The surface that the binder covered on its target, an RNA 2',3'-cyclic phosphodiesterase from Pseudomonadota, consisted mainly of strands and loops. It offered aromatic side chains, exposed backbone, several arginines and a loop bearing both acidic and basic residues. The binder, a nanobody, met it with the three loops CDR1, CDR2 and CDR3 and part of its framework. All structures and changes in binding described here came from computation, not measurement.

The target sequence was: MSSTAEAAEAGGGRRERLFFALWPEPAVQEALTRLGRRLVRKGGRRLPPEAVHLTLVFLGWVDPATRACLERGAGEVSVPPFELVIDRAGAFPRARVVWVGPGVTPQPLARLEAALREAAARCGLETDTRPFVPHVTLARKAAPVPGGPLPEPVRWPVADFALVRAHLRPGGAEYEVLRRWPLRA

The starting nanobody sequence was: EVQLVESGGGVVQPGRSLRLSCAASGFTLRSYRMHWVRQAPGKGLEWIGNIFGNGYTDYNPSLKSLVTISRDDSTNTLYLQMNSLRAEDTAIYYCARQAEYLQSGDIEDLDSWGKGTLVTVSS

In silico complex, binder last:
């Protein structure tokens, strides 16, 4: 009983639902949400600019010691800045998600995701072993859209990556960027 | 066809334990991240926890000491063990499958759901 209260306070109050992501700057956020308005005209729930992002590694519920380990590992990542070209639209129909993403994953993006997965593993976390499919969710609860090339790609200069906290709310998650790390060779 | 069927619910006294089952067909449980979620009367959905294909589990911190998720690959069945049940644990309990390619496991990322099984903890 007392240990449950202590664990809940230490765990519940100290554990955070975290992920690593590319978090776009406001100009890119607006470009992406404009795509969402064009692709998902009616039905569904389009994400607001402050919620669009590209998830690299989802970490789950993380205690402070593990977070410190993850931050040290993130600081060791050596991947140069790159341009991410968002040039395809698609859907995950069963999940009712409409997304956009790169038709070809840039090598630096693949390296960044792999490096962060390795860092998480060294900190004792299990991560998803399914293939990395980089995408930006634009709408949820949405009917599928035809997949294919975008007529005007969004060019996203990527100079950093972020550790982000998800706050679970009715109506969806609210996000808090906790820390950014610059990309560097 | 993907199907998930929960069972094992019913009326239990406070302080007792209960194990729920989720029989899966149309896919192999080991190939997907699987979740348990509940909904108390008049409340929203509350995530309980998940299990990875390799057996790793992650739990809602407020429930972690009270629940255990496990899986039997030979019968393609997911389990939720609940201990020290309280009246506030009265809910419909669902098993759900995480959509392929979605990492977060947010409730909106779950693409297949069972119909749920009702657990009533009578005071």
């Amino acid at each position: 009983m007392s240990s449950t209260a202590e664990a809940a306070e230490a765990g519940g109050g100290r554990r955070e639902r975290l992920f690593f992501a590319l978090w776009p700057e406001p100009a890119v956020q607006e470009a992406l949400t404009r795509l969402g308005r064009r692709l998902v005209r009616k039905g569904g729930r389009r994400l607001p600019p402050e919620a669009v992002h590209l998830t690299l590694v989802f970490l789950g519920w993380v205690d402070p010691a593990t977070r410190a380990c993850l931050e040290r590992g993130a600081g060791e990542v050596s991947v140069p800045p790159f341009e991410l070209v968002i040039d395809r639209a698609g859907a995950f129909p069963r999940a009712r998600v409409v997304w956009v993403g790169p038709g070809v994953t840039p090598q630096p993006l693949a390296r960044l995701e792999a490096a962060l997965r390795e860092a998480a593993a060294r900190c004792g976390l299990e991560t998803d072993t399914r293939p990395f499919v980089p995408h930006v969710t634009l709408a949820r609860k949405a009917a599928p859209v035809p997949g294919g090339p975008l007529p005007e790609p969004v060019r996203w200069p990527v100079a950093d990556f972020a550790l982000v906290r998800a706050h679970l709310r009715p109506g969806g998650a609210e996000y808090e960027v906790l820390r950014r790390w610059p990309l560097r060779a | 066809e993907v199907q998930l069927v929960e069972s094992g619910g019913g009326v239990v006294q406070p302080g007792r334990s209960l194990r729920l089952s989720c029989a899966a067909s149309g896919f192999t449980l080991r190939s997907y991240r699987m979740h348990w979620v509940r909904q108390a009367p008049g409340k929203g959905l509350e995530w309980i926890g998940n299990i990875f294909g390799n057996g790793y589990t992650d739990y809602n911190p407020s429930l972690k000491s009270l629940v255990t998720i496990s899986r039997d690959d030979s019968t393609n069945t997911l389990y939720l063990q609940m201990n020290s049940l309280r009246a506030e644990d009265t809910a419909i309990y669902y098993c759900a499958r995480q959509a392929e390619y979605l990492q977060s496991g947010d409730i909106e990322d779950l693409d297949s759901w069972g119909k749920g099984t009702l657990v009533t903890v009578s005071s």

Residues were numbered sequentially along each chain, not by an antibody scheme. Each candidate was made from the running best, initially the starting nanobody, and compared with it.

The first candidate carried glycine in place of Asp111, a CDR3 residue that lay against the target's Arg94 and formed a salt bridge with it. With this mutation, the predicted hold of the binder on the target loosened, and Asp111 was retained. The complex could not be modelled reliably, but glycine, having neither charge nor side chain, presumably forfeited the pairing and may have made the loop more flexible.

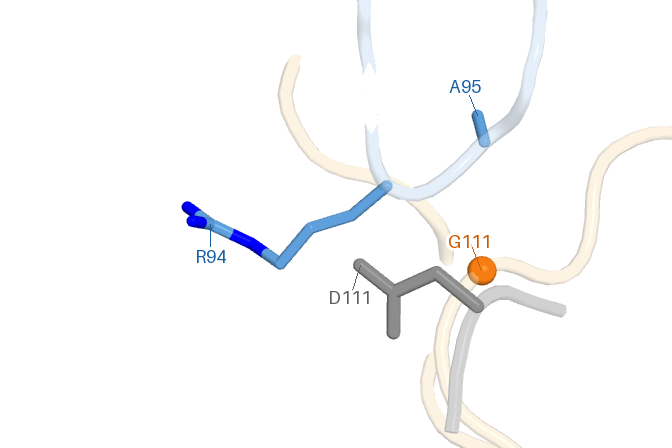
Glycine in place of binder Asp111 is shown with target Arg94 and Ala95, with the old side chain gray, the new residue orange and the target residues blue. Here and below, any dashes link polar atoms that lie close in one sampled model; the text follows the consensus of the predictions, so the two can differ.

The next candidate had tyrosine in place of Asp58, which reached from CDR2 to hydrogen-bond with the backbone of the target's Trp61. When introduced into this binder, the tyrosine greatly impaired predicted binding, and it was discarded. No dependable structure emerged. A bond to backbone demands close approach, which a large ring may have prevented.

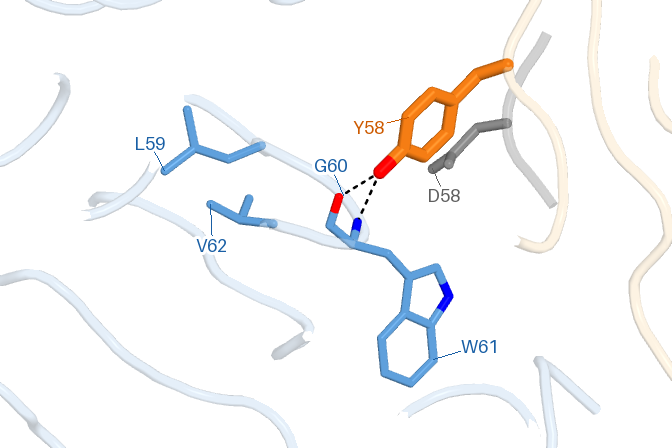
Tyrosine in place of binder Asp58 is shown with target Leu59, Gly60, Trp61 and Val62.

Phenylalanine in place of the binder's Asp58 altered the same contact with target Trp61. The predicted consequence was far worse binding, so the aspartate stayed. Although the geometry was again uncertain, the two results together suggested that this site suited a small polar group better than an aromatic ring, with or without a hydroxyl.

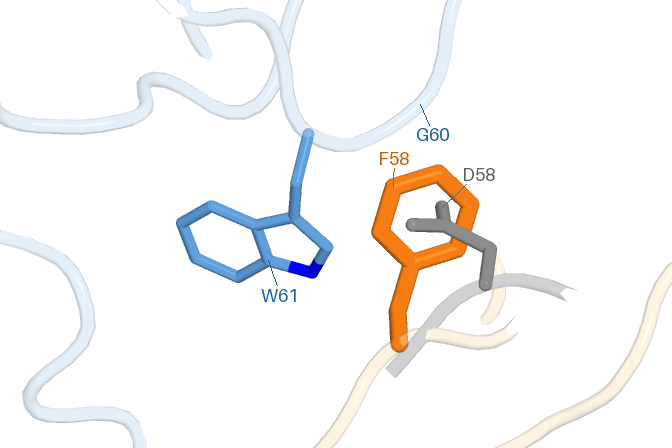
Phenylalanine in place of binder Asp58 is shown with target Gly60 and Trp61.

In CDR3, glutamine was put in place of Asp109, which formed a salt bridge with the target's Arg140. This candidate was expected to bind the target far less well and was set aside. Its contacts could not be assigned, but a longer, neutral amide was probably a poor substitute for a carboxylate facing arginine.

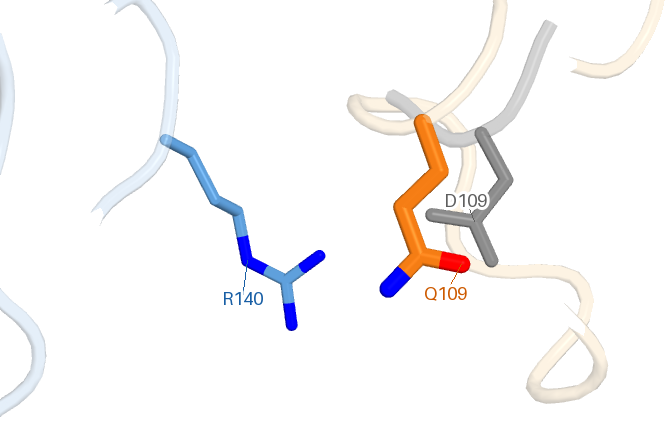
Glutamine in place of binder Asp109 is shown with target Arg140.

Tryptophan in place of Glu100 changed a CDR3 residue that only grazed the target's Arg130. With this mutation, the modelled hold on the target tightened, and the candidate became the running best. Trp100 made a backbone hydrogen bond to target Arg130 and rested against both it and Pro131, while the binder's Phe52 lost contact with target Thr127. The gain plausibly came from the broad indole ring, which can lie flat against arginine and proline.

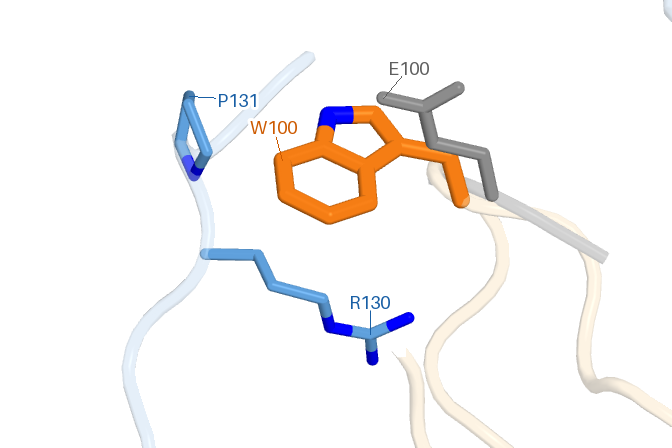
Tryptophan in place of binder Glu100 is shown with target Arg130 and Pro131.

The following candidate had tryptophan in place of Arg33, a CDR1 residue that now lay against the target's Arg130 despite their shared positive charge. Introducing it severely impaired computed binding, and Arg33 was kept. The binder could not be placed with confidence. Any relief of charge repulsion was apparently outweighed, perhaps by the bulk of the ring.

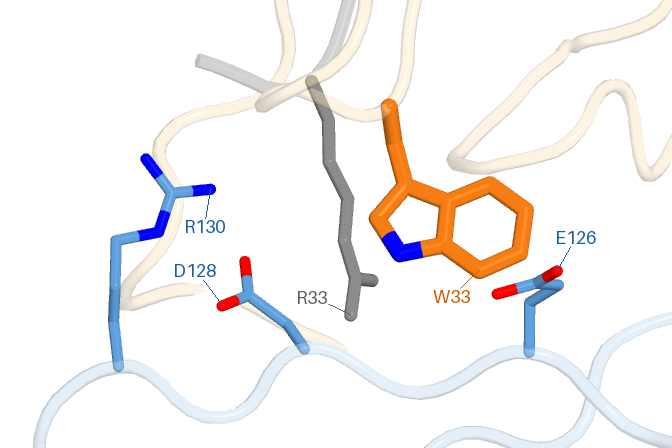
Tryptophan in place of binder Arg33 is shown with target Glu126, Asp128 and Arg130.

Aspartate in place of the binder's Arg33 reversed the charge beside target Arg130. The consequence was a steep fall in predicted binding, and the running best stood. No trustworthy model was obtained, but the target's Asp128, which had formed a salt bridge with this arginine in the starting design, may have repelled a second acid.

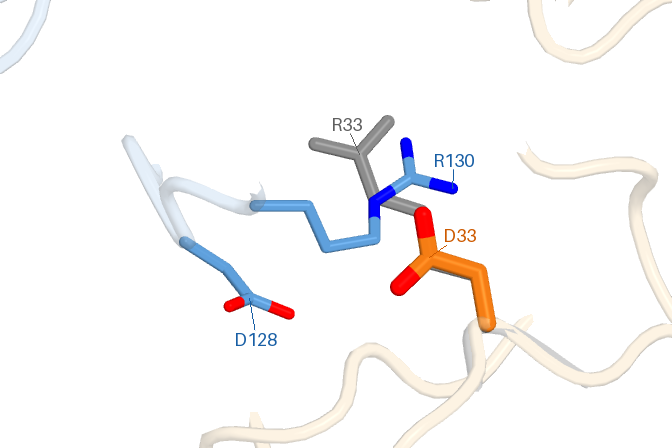
Aspartate in place of binder Arg33, laid onto the earlier design's pose, is shown with target Asp128 and Arg130.

Two mutations then came together: phenylalanine in place of Tyr56 in CDR2 and threonine in place of Asp106 in CDR3. The tyrosine had rested on the target's Glu126, and the aspartate had formed a salt bridge with its Arg17. This candidate was predicted to bind much more weakly, and neither mutation was kept. The missing hydroxyl, the missing charge or both could have been responsible, and the structure was too uncertain to help.

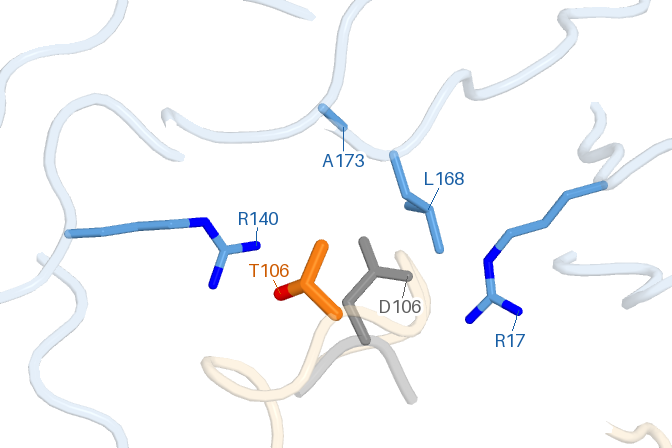
Threonine in place of binder Asp106 is shown with target Arg17, Arg140, Leu168 and Ala173.

Leucine in place of Gly53 added a side chain at a CDR2 position that had no consistent contact with the target. With it, the predicted hold was essentially unchanged, and the running best kept its glycine. The leucine touched target Arg130, while the binder's Val2 lost a contact with target Arg94. The new contact seemed either to be offset or to be worth little.

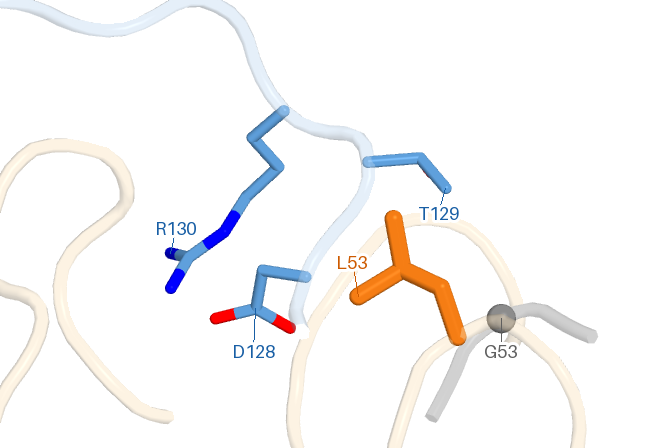
Leucine in place of binder Gly53 is shown with target Asp128, Thr129 and Arg130.

Another candidate had glycine in place of Tyr101, whose ring extended from CDR3 onto the target's Phe92 and Val133. In this binder, the mutation sharply impaired predicted binding and was dropped. The arrangement of the complex was left unresolved, but removing the ring probably uncovered a hydrophobic patch and loosened the loop.

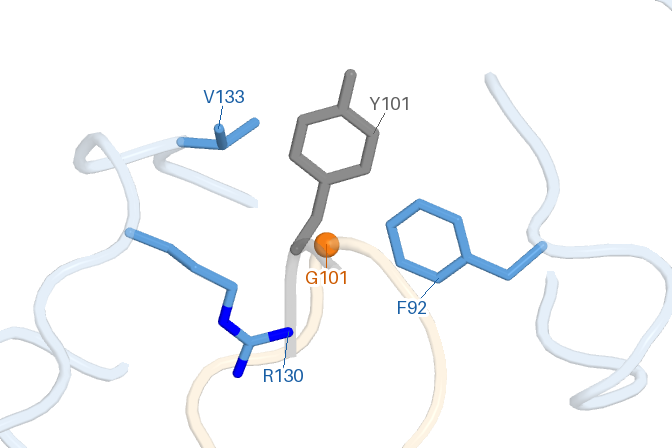
Glycine in place of binder Tyr101 is shown with target Phe92, Arg130 and Val133.

Glutamine in place of the binder's Arg33 put a neutral, polar group where the arginine had met target Arg130. As a result, computed binding worsened greatly, with no reliable structure, and Arg33 remained. Aromatic, acidic and neutral polar replacements had all fared badly, suggesting that arginine's reach and charge suited the loop around target Asp128.

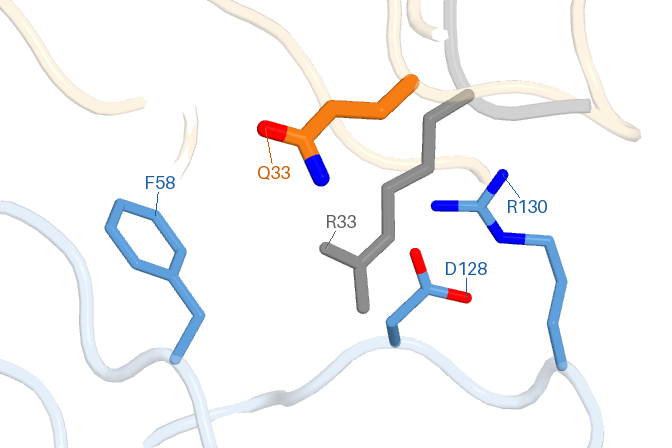
Glutamine in place of binder Arg33 is shown with target Phe58, Asp128 and Arg130.

Next came arginine in place of Gln103, a CDR3 residue that touched the target's Thr55 and hydrogen-bonded to the backbone of its Leu56. This candidate was predicted to bind far better and became the running best. Arg103 kept the bond to Leu56 and gained further target partners: a hydrogen bond to the Arg130 backbone, a salt bridge with Glu113 and contact with Phe132. The binder's Val2 no longer touched target Arg94. The likely advantage was a longer side chain that could satisfy backbone carbonyls and a carboxylate at once.

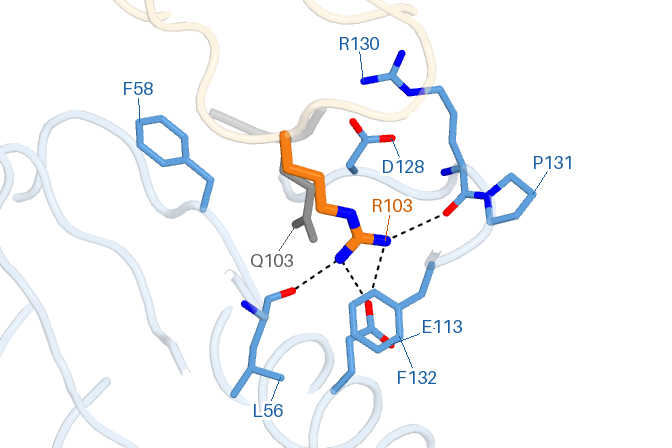
Arginine in place of binder Gln103 is shown with target residues including Leu56, Glu113, Arg130 and Phe132.

Tryptophan in place of the binder's Arg33 was tried again in this background, where the arginine formed a salt bridge with target Asp128 and lay near target Arg130. With the tryptophan, the predicted hold loosened greatly, and the mutation was rejected. Trp33 hydrogen-bonded to Asp128, and the binder's Trp47 and Asp106 gained contacts with target Arg17 and Tyr175, respectively. However, the binder's Asn54, Arg103 and Ser104 lost their respective hydrogen bonds to target Glu126, Leu56 and Arg17. The ring appeared both to sacrifice a charge pair and to unsettle the wider interface.

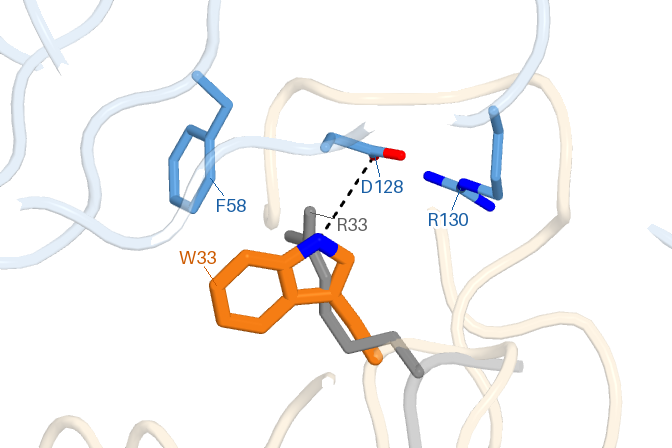
Tryptophan in place of binder Arg33 is shown with target Phe58, Asp128 and Arg130.

Arginine in place of Tyr56 replaced the CDR2 ring that rested on the target's Glu126. When introduced, it improved predicted binding, giving a new running best. Arg56 still lay against Glu126 and now hydrogen-bonded to the target backbone there and at Leu59, probably helping by bridging a loop and a strand. The binder's Arg33 and Asp58 gained contacts with target Phe58 and Gly60, respectively, its Phe52 shifted from target Glu126 to Asp128, and its Ser104 left target Phe58.

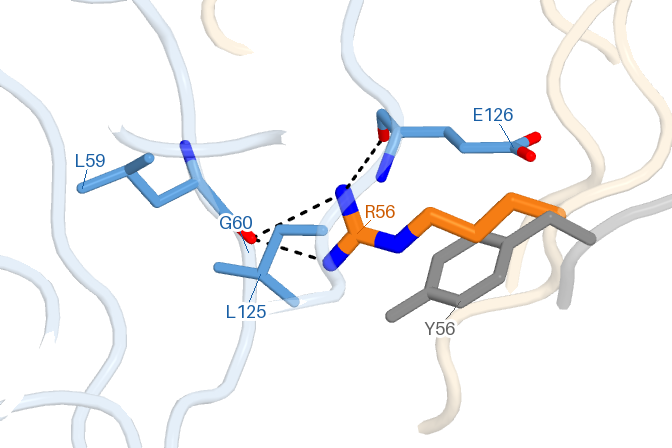
Arginine in place of binder Tyr56 is shown with target Leu59, Gly60, Leu125 and Glu126.

Tryptophan in place of the binder's Tyr101 enlarged the ring lying on target Phe92 and Val133. The modelled consequence was worse binding, and the tyrosine was retained. Trp101 touched the same residues, and the binder's Leu102 even gained contact with target Val97, so the contacts did not explain the decline.

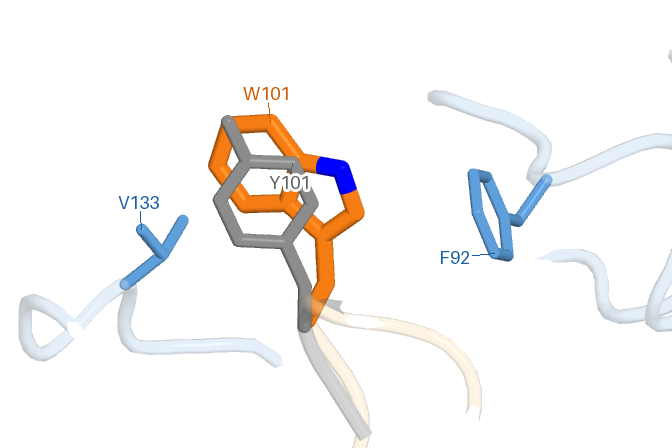
Tryptophan in place of binder Tyr101 is shown with target Phe92 and Val133.

A further candidate combined arginine in place of Asn54 in CDR2 with asparagine in place of Asp106 in CDR3. Asn54 had touched and hydrogen-bonded to target Glu126, while Asp106 had formed a salt bridge with target Arg17. The candidate was expected to bind better, and both mutations entered the running best. Arg54 lay against Glu126 and bonded to it through its own backbone, and Asn106 rested on target Arg140. The binder's Phe52 and Gly53 also engaged target Glu126, and its Trp47 met target Arg17 as its Ser104 lost a bond there. A closer fit of CDR2 may have helped, but neither mutation could be credited alone.

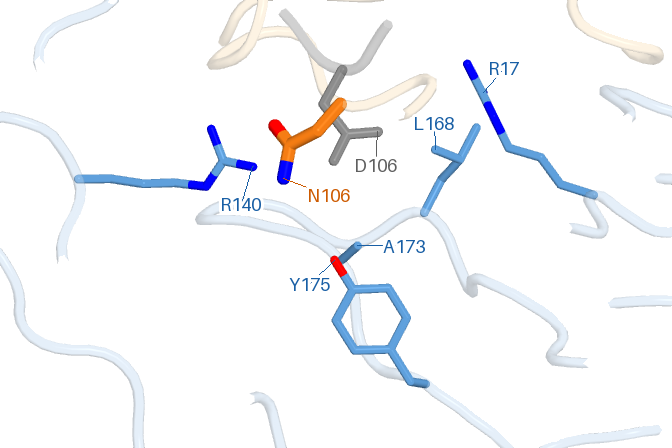
Asparagine in place of binder Asp106 is shown with target residues including Arg17, Arg140 and Tyr175.

Phenylalanine in place of the binder's Arg56 was paired with glutamate in place of its Trp100. The arginine had engaged target Leu59, Leu125 and Glu126, and the tryptophan had covered target Arg130 and Pro131. With these mutations, the predicted hold loosened greatly, and neither was adopted. Phe56 merely touched Glu126, and Glu100 kept only the backbone bond to Arg130. The binder's Arg33, Trp47 and Gly53 also lost contacts. The decline probably reflected lost hydrogen bonds and lost packing, in unknown proportions.

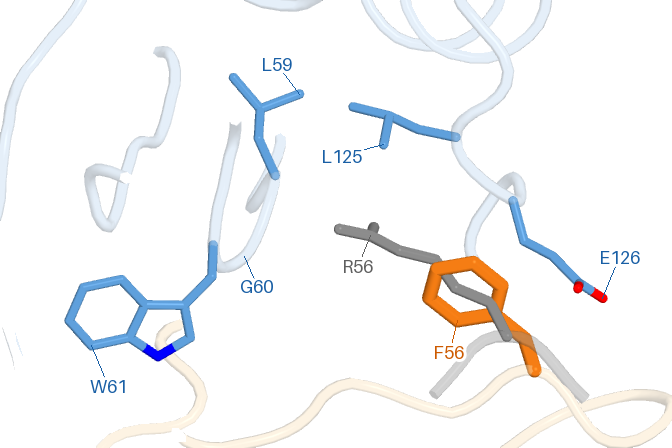
Phenylalanine in place of binder Arg56 is shown with target residues including Leu59, Leu125 and Glu126.

The best design overall thus differed from the start by Arg54, Arg56, Trp100, Arg103 and Asn106. It was predicted to bind far better than the starting nanobody, and its interface was modelled with confidence.

Its sequence was: EVQLVESGGGVVQPGRSLRLSCAASGFTLRSYRMHWVRQAPGKGLEWIGNIFGRGRTDYNPSLKSLVTISRDDSTNTLYLQMNSLRAEDTAIYYCARQAWYLRSGNIEDLDSWGKGTLVTVSS

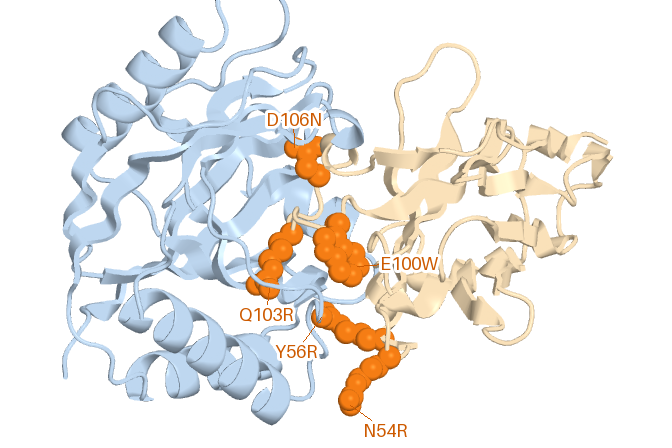
The whole final complex is shown with the target pale blue, the binder pale orange and the side chains that differ from the start as orange spheres.

Against this target, the predictions favored long, positively charged side chains facing acidic residues and exposed backbone. The binder's Arg103 paired with target Glu113, its Arg56 bridged the target backbone at Leu59 and Glu126, and its Arg33 paired with target Asp128. Where the target presented Arg140 and Arg94, the binder did better with aspartates at positions 109 and 111. The predictions also favored a small polar Asp58 beside target Trp61, a broad Trp100 over target Arg130 and Pro131, and Tyr101 on target Phe92 and Val133. The binder's Arg54 and Asn106 were supported only as a pair.

The changes to avoid in the binder, by the same predictions, were aromatic rings at position 58, glutamine at 109, glycine at 111, and removal or enlargement of the ring at 101. Phenylalanine at 56 appeared only in poorly ranked candidates, though never alone. Finally, the predictions favored keeping Arg33 despite the like charge of target Arg130 nearby, since every replacement tried there carried a large cost.